# Reading a nanobody interface on FliS

The starting design is a nanobody (VHH) that sits against a helical face of FliS, a flagellar secretion chaperone from Bacillota. Structures and gains or losses in binding all come from computation, and no experiment has checked them.

FliS sequence: MAINNPYQQYKQNSINTATPAELTLMLYNGAIKFSLMAKMAMEEKNIEKTNEAILRAQAIVQELNMTLNMDYEISKEFRALYTFVLEKLLDANIQKKTSIIDDEVMPILEGMRDNWKLAIEEAKKPAGVQNVGSANAGV

Starting nanobody: QVQLQESGGGLVQAGGSLRLSCAVSGISLSLLSVYWYRQAPGKQRELVAIINTDDDTLYADSAKGRFTISRDNTKNTVYLQMDNLKPEDTAVYYCNARRLGKQYWGQGTQVTVSS

Backbone model:
Amino acid sequence: MAINNPYQQYKQNSINTATPAELTLMLYNGAIKFSLMAKMAMEEKNIEKTNEAILRAQAIVQELNMTLNMDYEISKEFRALYTFVLEKLLDANIQKKTSIIDDEVMPILEGMRDNWKLAIEEAKKPAGVQNVGSANAGV
Amino acid sequence: QVQLQESGGGLVQAGGSLRLSCAVSGISLSLLSVYWYRQAPGKQRELVAIINTDDDTLYADSAKGRFTISRDNTKNTVYLQMDNLKPEDTAVYYCNARRLGKQYWGQGTQVTVSS
Repeated sequence: MAINNPYQQYKQNSINTATPAELTLMLYNGAIKFSLMAKMAMEEKNIEKTNEAILRAQAIVQELNMTLNMDYEISKEFRALYTFVLEKLLDANIQKKTSIIDDEVMPILEGMRDNWKLAIEEAKKPAGVQNVGSANAGV
Repeated sequence: QVQLQESGGGLVQAGGSLRLSCAVSGISLSLLSVYWYRQAPGKQRELVAIINTDDDTLYADSAKGRFTISRDNTKNTVYLQMDNLKPEDTAVYYCNARRLGKQYWGQGTQVTVSS
């Protein structure tokens, strides 16, 4: 009985060949997903699902935080944002207050994800195209 | 300049189906995460379904197995297919789009499910 089918190998190969920026995008999407799962669980008044979803979102944001390369000045700002998100996920869970997710967590995560996605798409442009016109075509 | 317009609401009997549309203008739908909310009279607005920019979807427990969110980027429109409707699904349904920390709201479409 085959445990690894070709579809599973294809998904694993895509993850294994992803650039660090693509892996970061996957983490942003995961943090967003679990933050939204926590919001839905709060609306359903399901404490167990809320706690689980918050913990999973925090684990992902902590992974983002722990993998920062502090050699770059911008990484100080990313650390501050990740630290704030971690605190607000905790606050939302303690208070069971979906507005903290909506107003304080999601704008940061979605903003960072959207900017990261734009950076990845810009990096995929053909290497043989050099001038300003090619850069503008990618906008 | 970004505008959202919901349509497709109406009156339907229990067990029936409706397909809601959220037409987006002023920005490409491919750049947006789109959320469907609903609000029944006297109740808080609740999240029903989400489609993210990577087409991953999430559903509230009340919607799972009955509702399907999808997008058509060529029509710049998000859909909410609602099957096996129940009187408890009666509400105004709103689409909400999000990009770079900004939110955009439609005006809502009424769904009424009679028993």

Numbering is sequential along each chain, not an antibody scheme. Nanobody Tyr35, Leu47, Ile50 and Leu58 together cover a largely hydrophobic patch formed by FliS Leu36, Met37 and Met40. Around it, nanobody Tyr37 hydrogen-bonds to FliS Lys39, Asp56 pairs with FliS Lys33, and Asp61 with FliS Lys49. CDR3 lies against FliS Glu110 and Asp114.

Each mutant is compared with the parent, the best design so far, which stays in place unless a mutant outranks it. Substitutions are always in the nanobody.

## The CDR2 and CDR3 loops

What happens with Thr53 to Arg plus Gly101 to Arg, where the threonine grazes FliS Arg113 and Lys117 and the glycine grazes Pro107?

The mutant ranks about level with the parent. Arg53 forms a salt bridge with FliS Asp114 but sits near the like-charged Arg113, while Arg101 hydrogen-bonds to the backbone of FliS Asp103. Other contacts shift, and nanobody Ser33, Tyr35 and Asp56 each lose a polar link, so gains and losses may cancel.

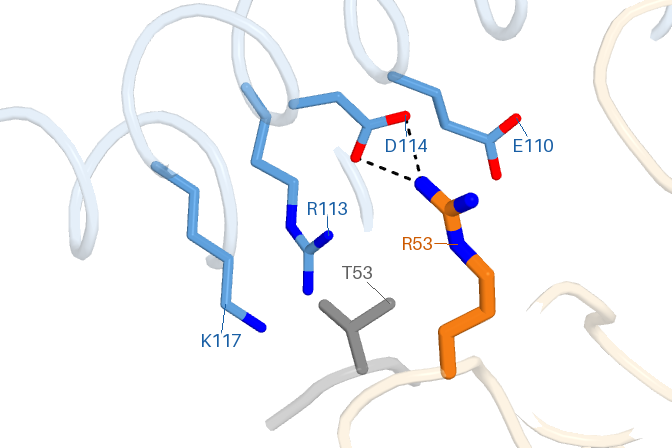
Thr53 to Arg near FliS Glu110, Arg113, Asp114 and Lys117, with the old side chain gray, the new one orange and target residues blue. Throughout, dashed lines are the polar contacts of just the one model drawn; the text counts only contacts that most of the models share.

Leu58 rests on FliS Lys33, Leu36 and Met37, and Tyr59 brushes Met40. How does Leu58 to His with Tyr59 to Asp fare?

It scores below the parent, and its position on FliS is uncertain. More polar side chains probably suit this greasy patch poorly, though either substitution could be responsible.

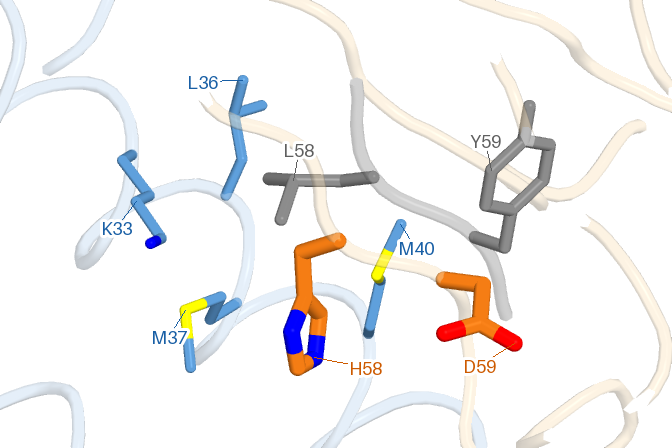
Leu58 to His and Tyr59 to Asp near FliS Lys33, Leu36, Met37 and Met40.

Arg99 lightly touches FliS Asp114 and Leu118, while Leu100 lies against Asp114 and shares a backbone hydrogen bond with it. What follows from Arg99 to Tyr and Leu100 to Glu?

Predicted affinity is far lower, and no reliable binding mode emerges. The pair removes a positive charge and adds a negative one beside an acidic target residue, which plausibly causes repulsion.

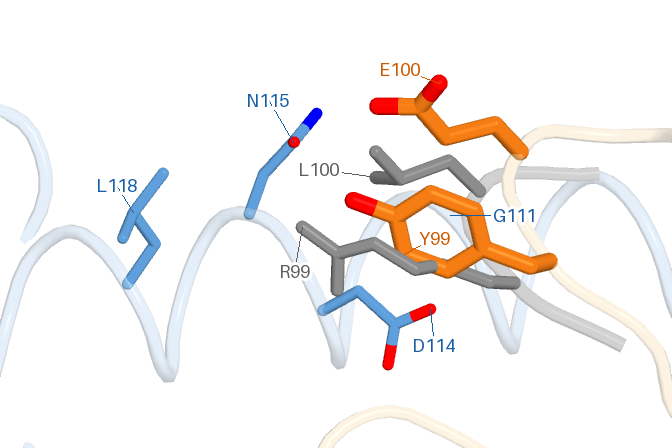
Leu100 to Glu and Arg99 to Tyr near FliS Gly111, Asp114, Asn115 and Leu118.

Asp54 just reaches FliS Asn29. What does Asp54 to Arg do?

The mutant ranks far lower and cannot be placed with confidence. FliS Lys33 and Arg113 are within reach of this loop, so a long positive side chain may be repelled.

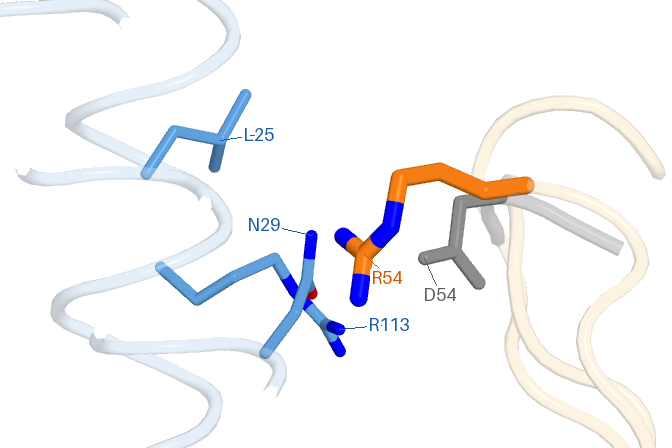
Asp54 to Arg, laid onto the parent's pose, near FliS Leu25, Asn29 and Arg113.

## Around FliS Ile32 and Leu36

Asn52 makes only glancing contact with FliS Ile32. How does Asn52 to Phe compare?

The ranking hardly moves. The ring packs against FliS Lys33 and Leu36, and nanobody Asp54 and Arg98 gain polar contacts. However, Leu58 leaves FliS Lys33 and Ser33 loses its hydrogen bond to FliS Arg113, suggesting that the bulky ring displaces about as much as it adds.

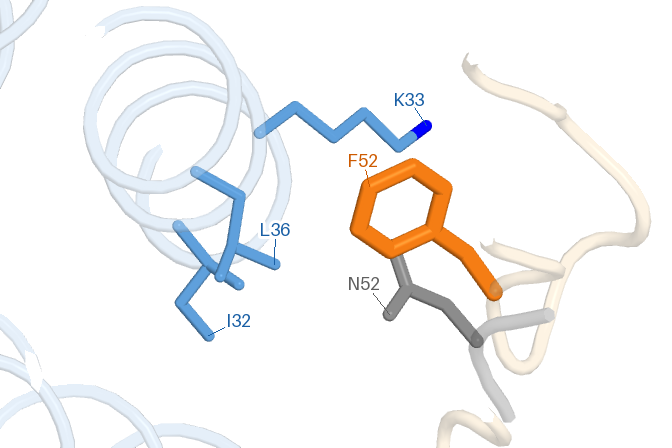
Asn52 to Phe near FliS Ile32, Lys33 and Leu36.

Tyr35 in CDR1 leans on FliS Leu36 and hydrogen-bonds to Glu110. What is the effect of Tyr35 to Ile?

The modelled interface deteriorates. Ile35 only skims FliS Leu36, while nanobody Leu47 and Ile50 lose packing on FliS Lys39 and Met40, respectively. A short, branched side chain probably fills this space poorly, and a new salt bridge from Asp54 to FliS Lys11 does not compensate.

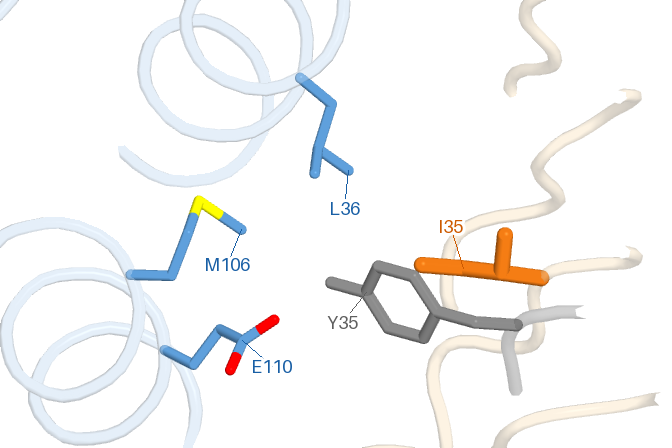
Tyr35 to Ile near FliS Leu36, Met106 and Glu110.

What about Asn52 to Gly, which removes the side chain grazing FliS Ile32?

The mutant scores about the same as the parent. Gly52 keeps no stable contact with FliS, which suggests that the asparagine contributes little.

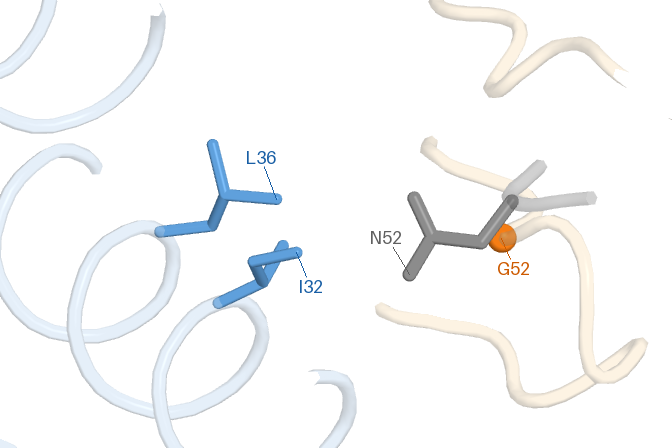
Asn52 to Gly near FliS Ile32 and Leu36.

## The edges near FliS Pro107 and Arg113

Gly101 sits lightly against FliS Pro107. How does Gly101 to Arg behave by itself?

The substitution is computed to be unfavorable, and the complex has no dependable arrangement. The loop may need glycine's small size or backbone freedom.

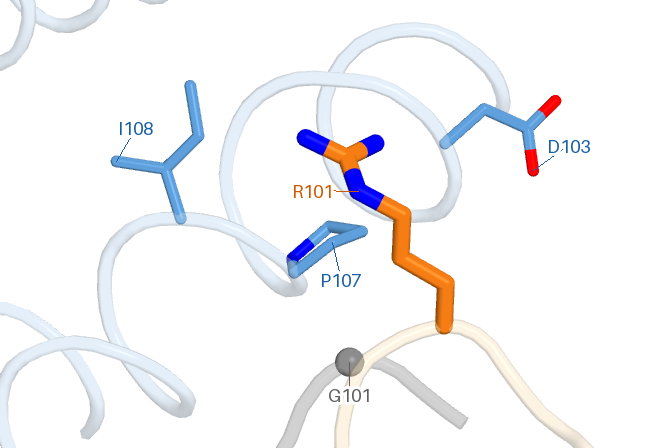
Gly101 to Arg near FliS Asp103, Pro107 and Ile108.

What results from Tyr59 to Asp with Gly101 to Pro, at positions that brush FliS Met40 and Pro107, respectively?

This mutant scores far below the parent, with no trustworthy placement. Proline may constrain CDR3, and aspartate puts charge beside a hydrophobic residue, but their effects cannot be separated.

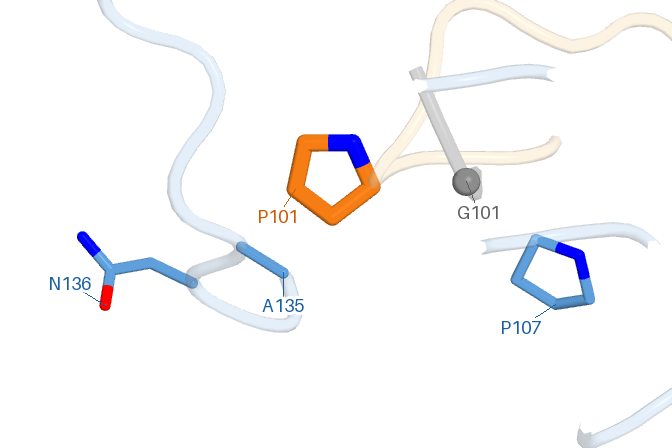
Gly101 to Pro near FliS Pro107, Ala135 and Asn136.

Thr53 has faint contact with FliS Arg113 and Lys117. What does Thr53 to Arg do alone?

Predicted affinity is much lower, and the docking is uncertain. Repulsion from those two basic residues is a possible cause. Yet Arg53 and Arg101 are each unfavorable alone and roughly neutral together, which the contacts do not explain.

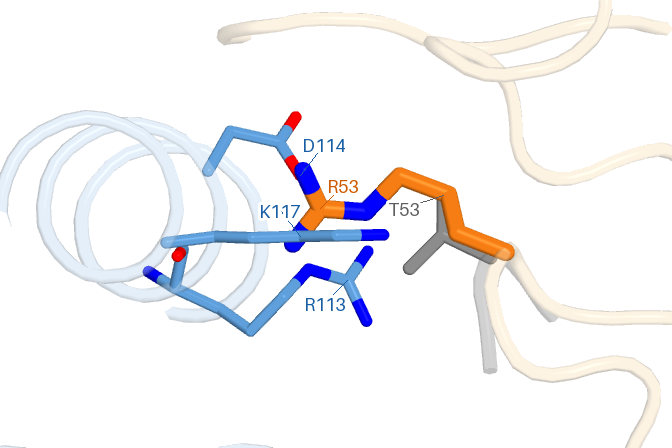
Thr53 to Arg, laid onto the parent's pose, near FliS Arg113, Asp114 and Lys117.

## From FliS Asn29 across to Asp114

Tyr35 contacts FliS Leu36 and Glu110, and Asp54 grazes Asn29. Where does Tyr35 to Met with Asp54 to Asn rank?

It ranks higher and becomes the parent. Asn54 packs against FliS Asn29, while Met35 only brushes FliS Leu36 and Lys39. Nanobody Ser33, Leu47 and Asp56 each lose a contact, so the gain is hard to explain. The neutral amide may fit more closely, but neither substitution is isolated.

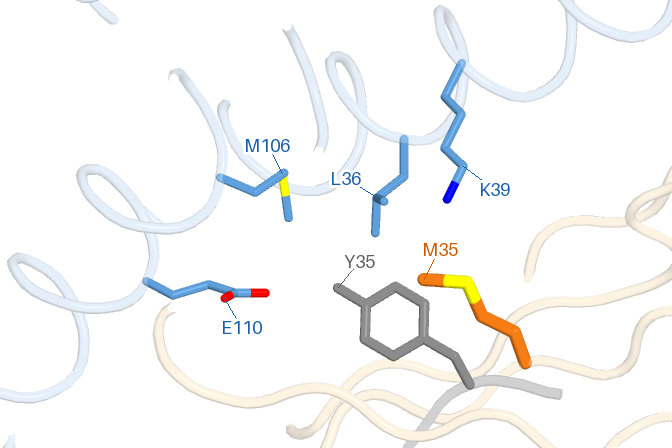
Tyr35 to Met near FliS Leu36, Lys39, Met106 and Glu110.

In this parent, Arg99 forms a salt bridge with FliS Asp114. How does Arg99 to Tyr fare?

The modelled interface deteriorates sharply. Tyr99 finds no lasting contact, although nanobody Arg98 gains a salt bridge with FliS Asp102. Losing the charge pair is the likely cost, consistent with the earlier mutant carrying Tyr99.

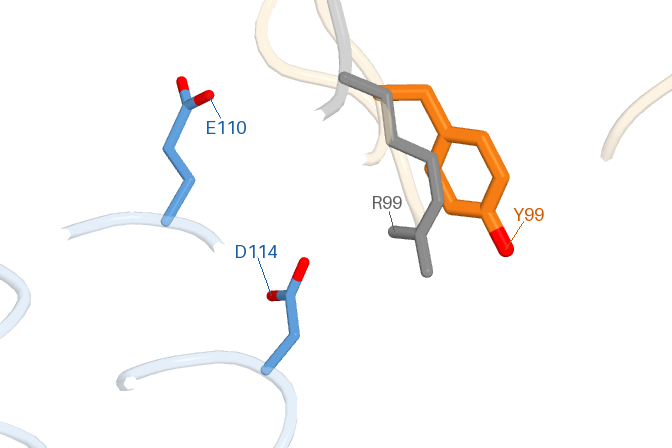
Arg99 to Tyr near FliS Glu110 and Asp114.

Asn52 now lightly touches FliS Ile32, Lys33 and Leu36. What comes of Asn52 to Ile?

Predicted affinity is higher, and Ile52 is carried forward. It packs against FliS Leu36 and Lys33, whose side chain has a long nonpolar stem. A compact hydrophobic group seems to add contact that glycine cannot, without phenylalanine's bulk, though those two were tried in a different parent.

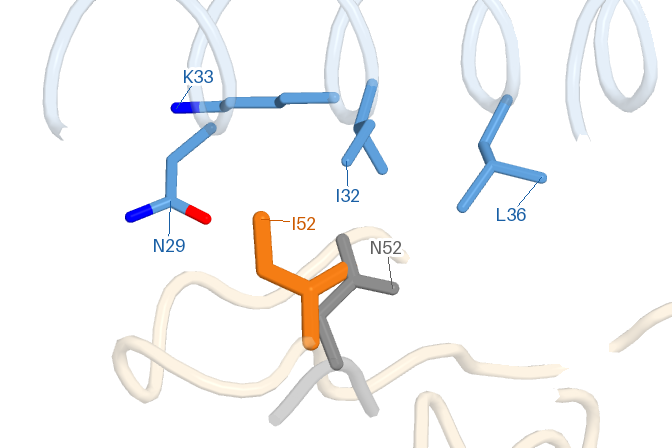
Asn52 to Ile near FliS Asn29, Ile32, Lys33 and Leu36.

## CDR1 and its CDR2 neighbors

Nanobody Ser33 is in slight contact with FliS Glu110 and Arg113. What does Ser33 to Thr change?

The mutant scores above the parent and replaces it. Thr33 only grazes FliS Leu36 and Glu110, but nanobody Leu100 gains packing on Glu110. The extra methyl group may help the loops settle, although the direct contacts explain little.

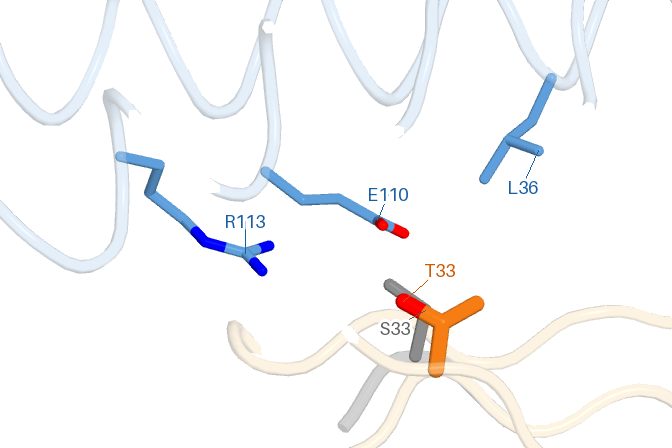
Ser33 to Thr near FliS Leu36, Glu110 and Arg113.

Met35 skims FliS Leu36 and Lys39, and Tyr59 skims Met40. What happens with Met35 to Tyr plus Tyr59 to Phe?

The modelled interface improves, and both substitutions are kept. Tyr35 packs on FliS Leu36 and Lys39, while Phe59 remains at the fringe of Met40. Nanobody Arg98 loses contacts with FliS Asp102, Met106 and Glu110. The restored ring's broader packing plausibly outweighs this, but Phe59 may contribute too.

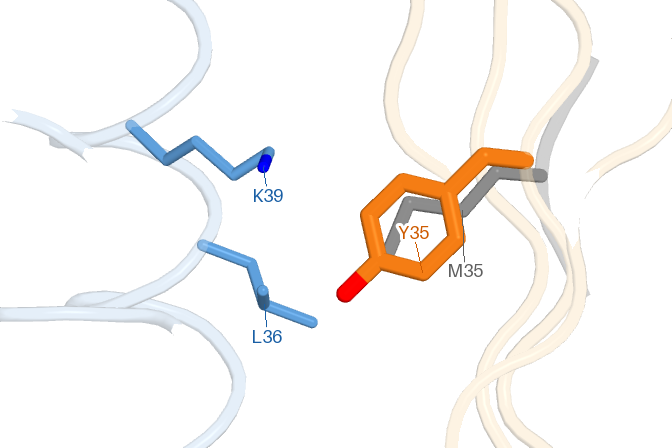
Met35 to Tyr near FliS Leu36 and Lys39.

Thr33 brushes FliS Leu36 and Glu110, and Ile52 nestles against FliS Ile32, Lys33 and Leu36. How does Thr33 to His with Ile52 to Lys compare?

It ranks far lower, with no well-defined binding mode. Lysine brings positive charge to a hydrophobic spot beside FliS Lys33, and histidine may crowd CDR1. Either could account for the drop.

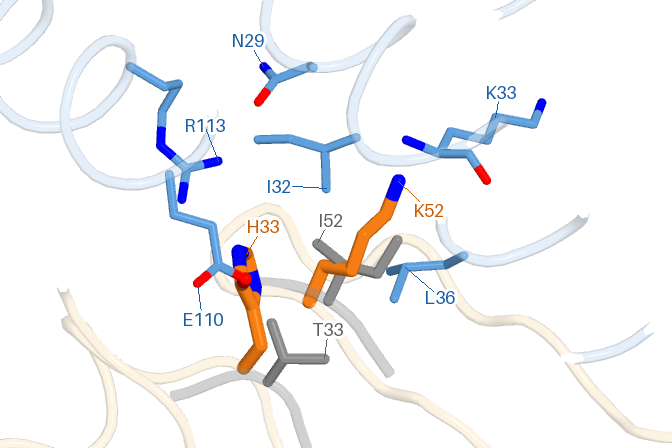
Ile52 to Lys and Thr33 to His near FliS Asn29, Ile32, Lys33, Leu36, Glu110 and Arg113.

## The whole interface

The best design carries Ser33 to Thr, Asn52 to Ile, Asp54 to Asn and Tyr59 to Phe, with Tyr35 restored. It ranks far above the start, and its interface is predicted with confidence.

Its sequence: QVQLQESGGGLVQAGGSLRLSCAVSGISLSLLTVYWYRQAPGKQRELVAIIITNDDTLFADSAKGRFTISRDNTKNTVYLQMDNLKPEDTAVYYCNARRLGKQYWGQGTQVTVSS

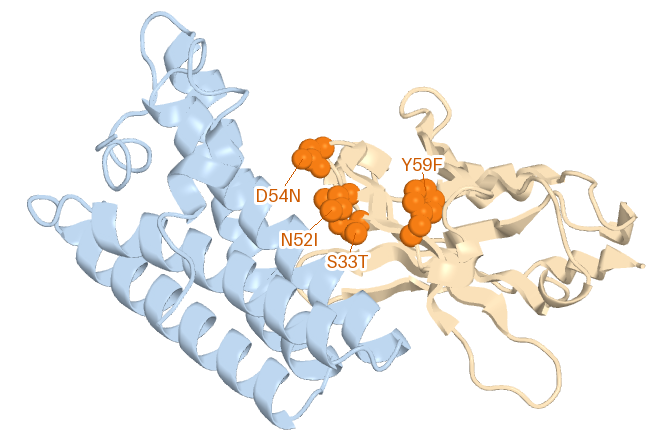
The final complex, with FliS pale blue, the nanobody pale orange and side chains that differ from the start as orange spheres.

The predictions favor hydrophobic cover over FliS Ile32, Leu36, Met37 and Met40, supplied by nanobody Tyr35, Leu47, Ile50, Ile52 and Leu58. Position 52 does best with a compact nonpolar side chain, and position 35 appears to suit an aromatic ring. At the rim, the favored design has small threonines at 33 and 53, the latter hydrogen-bonded to FliS Arg113, and a neutral Asn54 against FliS Asn29. Nanobody Arg99 supplies an apparently important positive charge for FliS Asp114, while Arg98 and Asp61 pair with FliS Asp102 and Lys49, respectively. Leu100 rests on FliS Pro107 and Glu110.

The predictions disfavor a lone arginine at nanobody position 53, 54 or 101, isoleucine at 35, and tyrosine in place of Arg99. With less certainty, because these changes came in pairs, they argue against polar or charged replacements at 52, 58 and 59, histidine at 33, proline at 101, and an acidic residue at 100 facing the acidic side of FliS.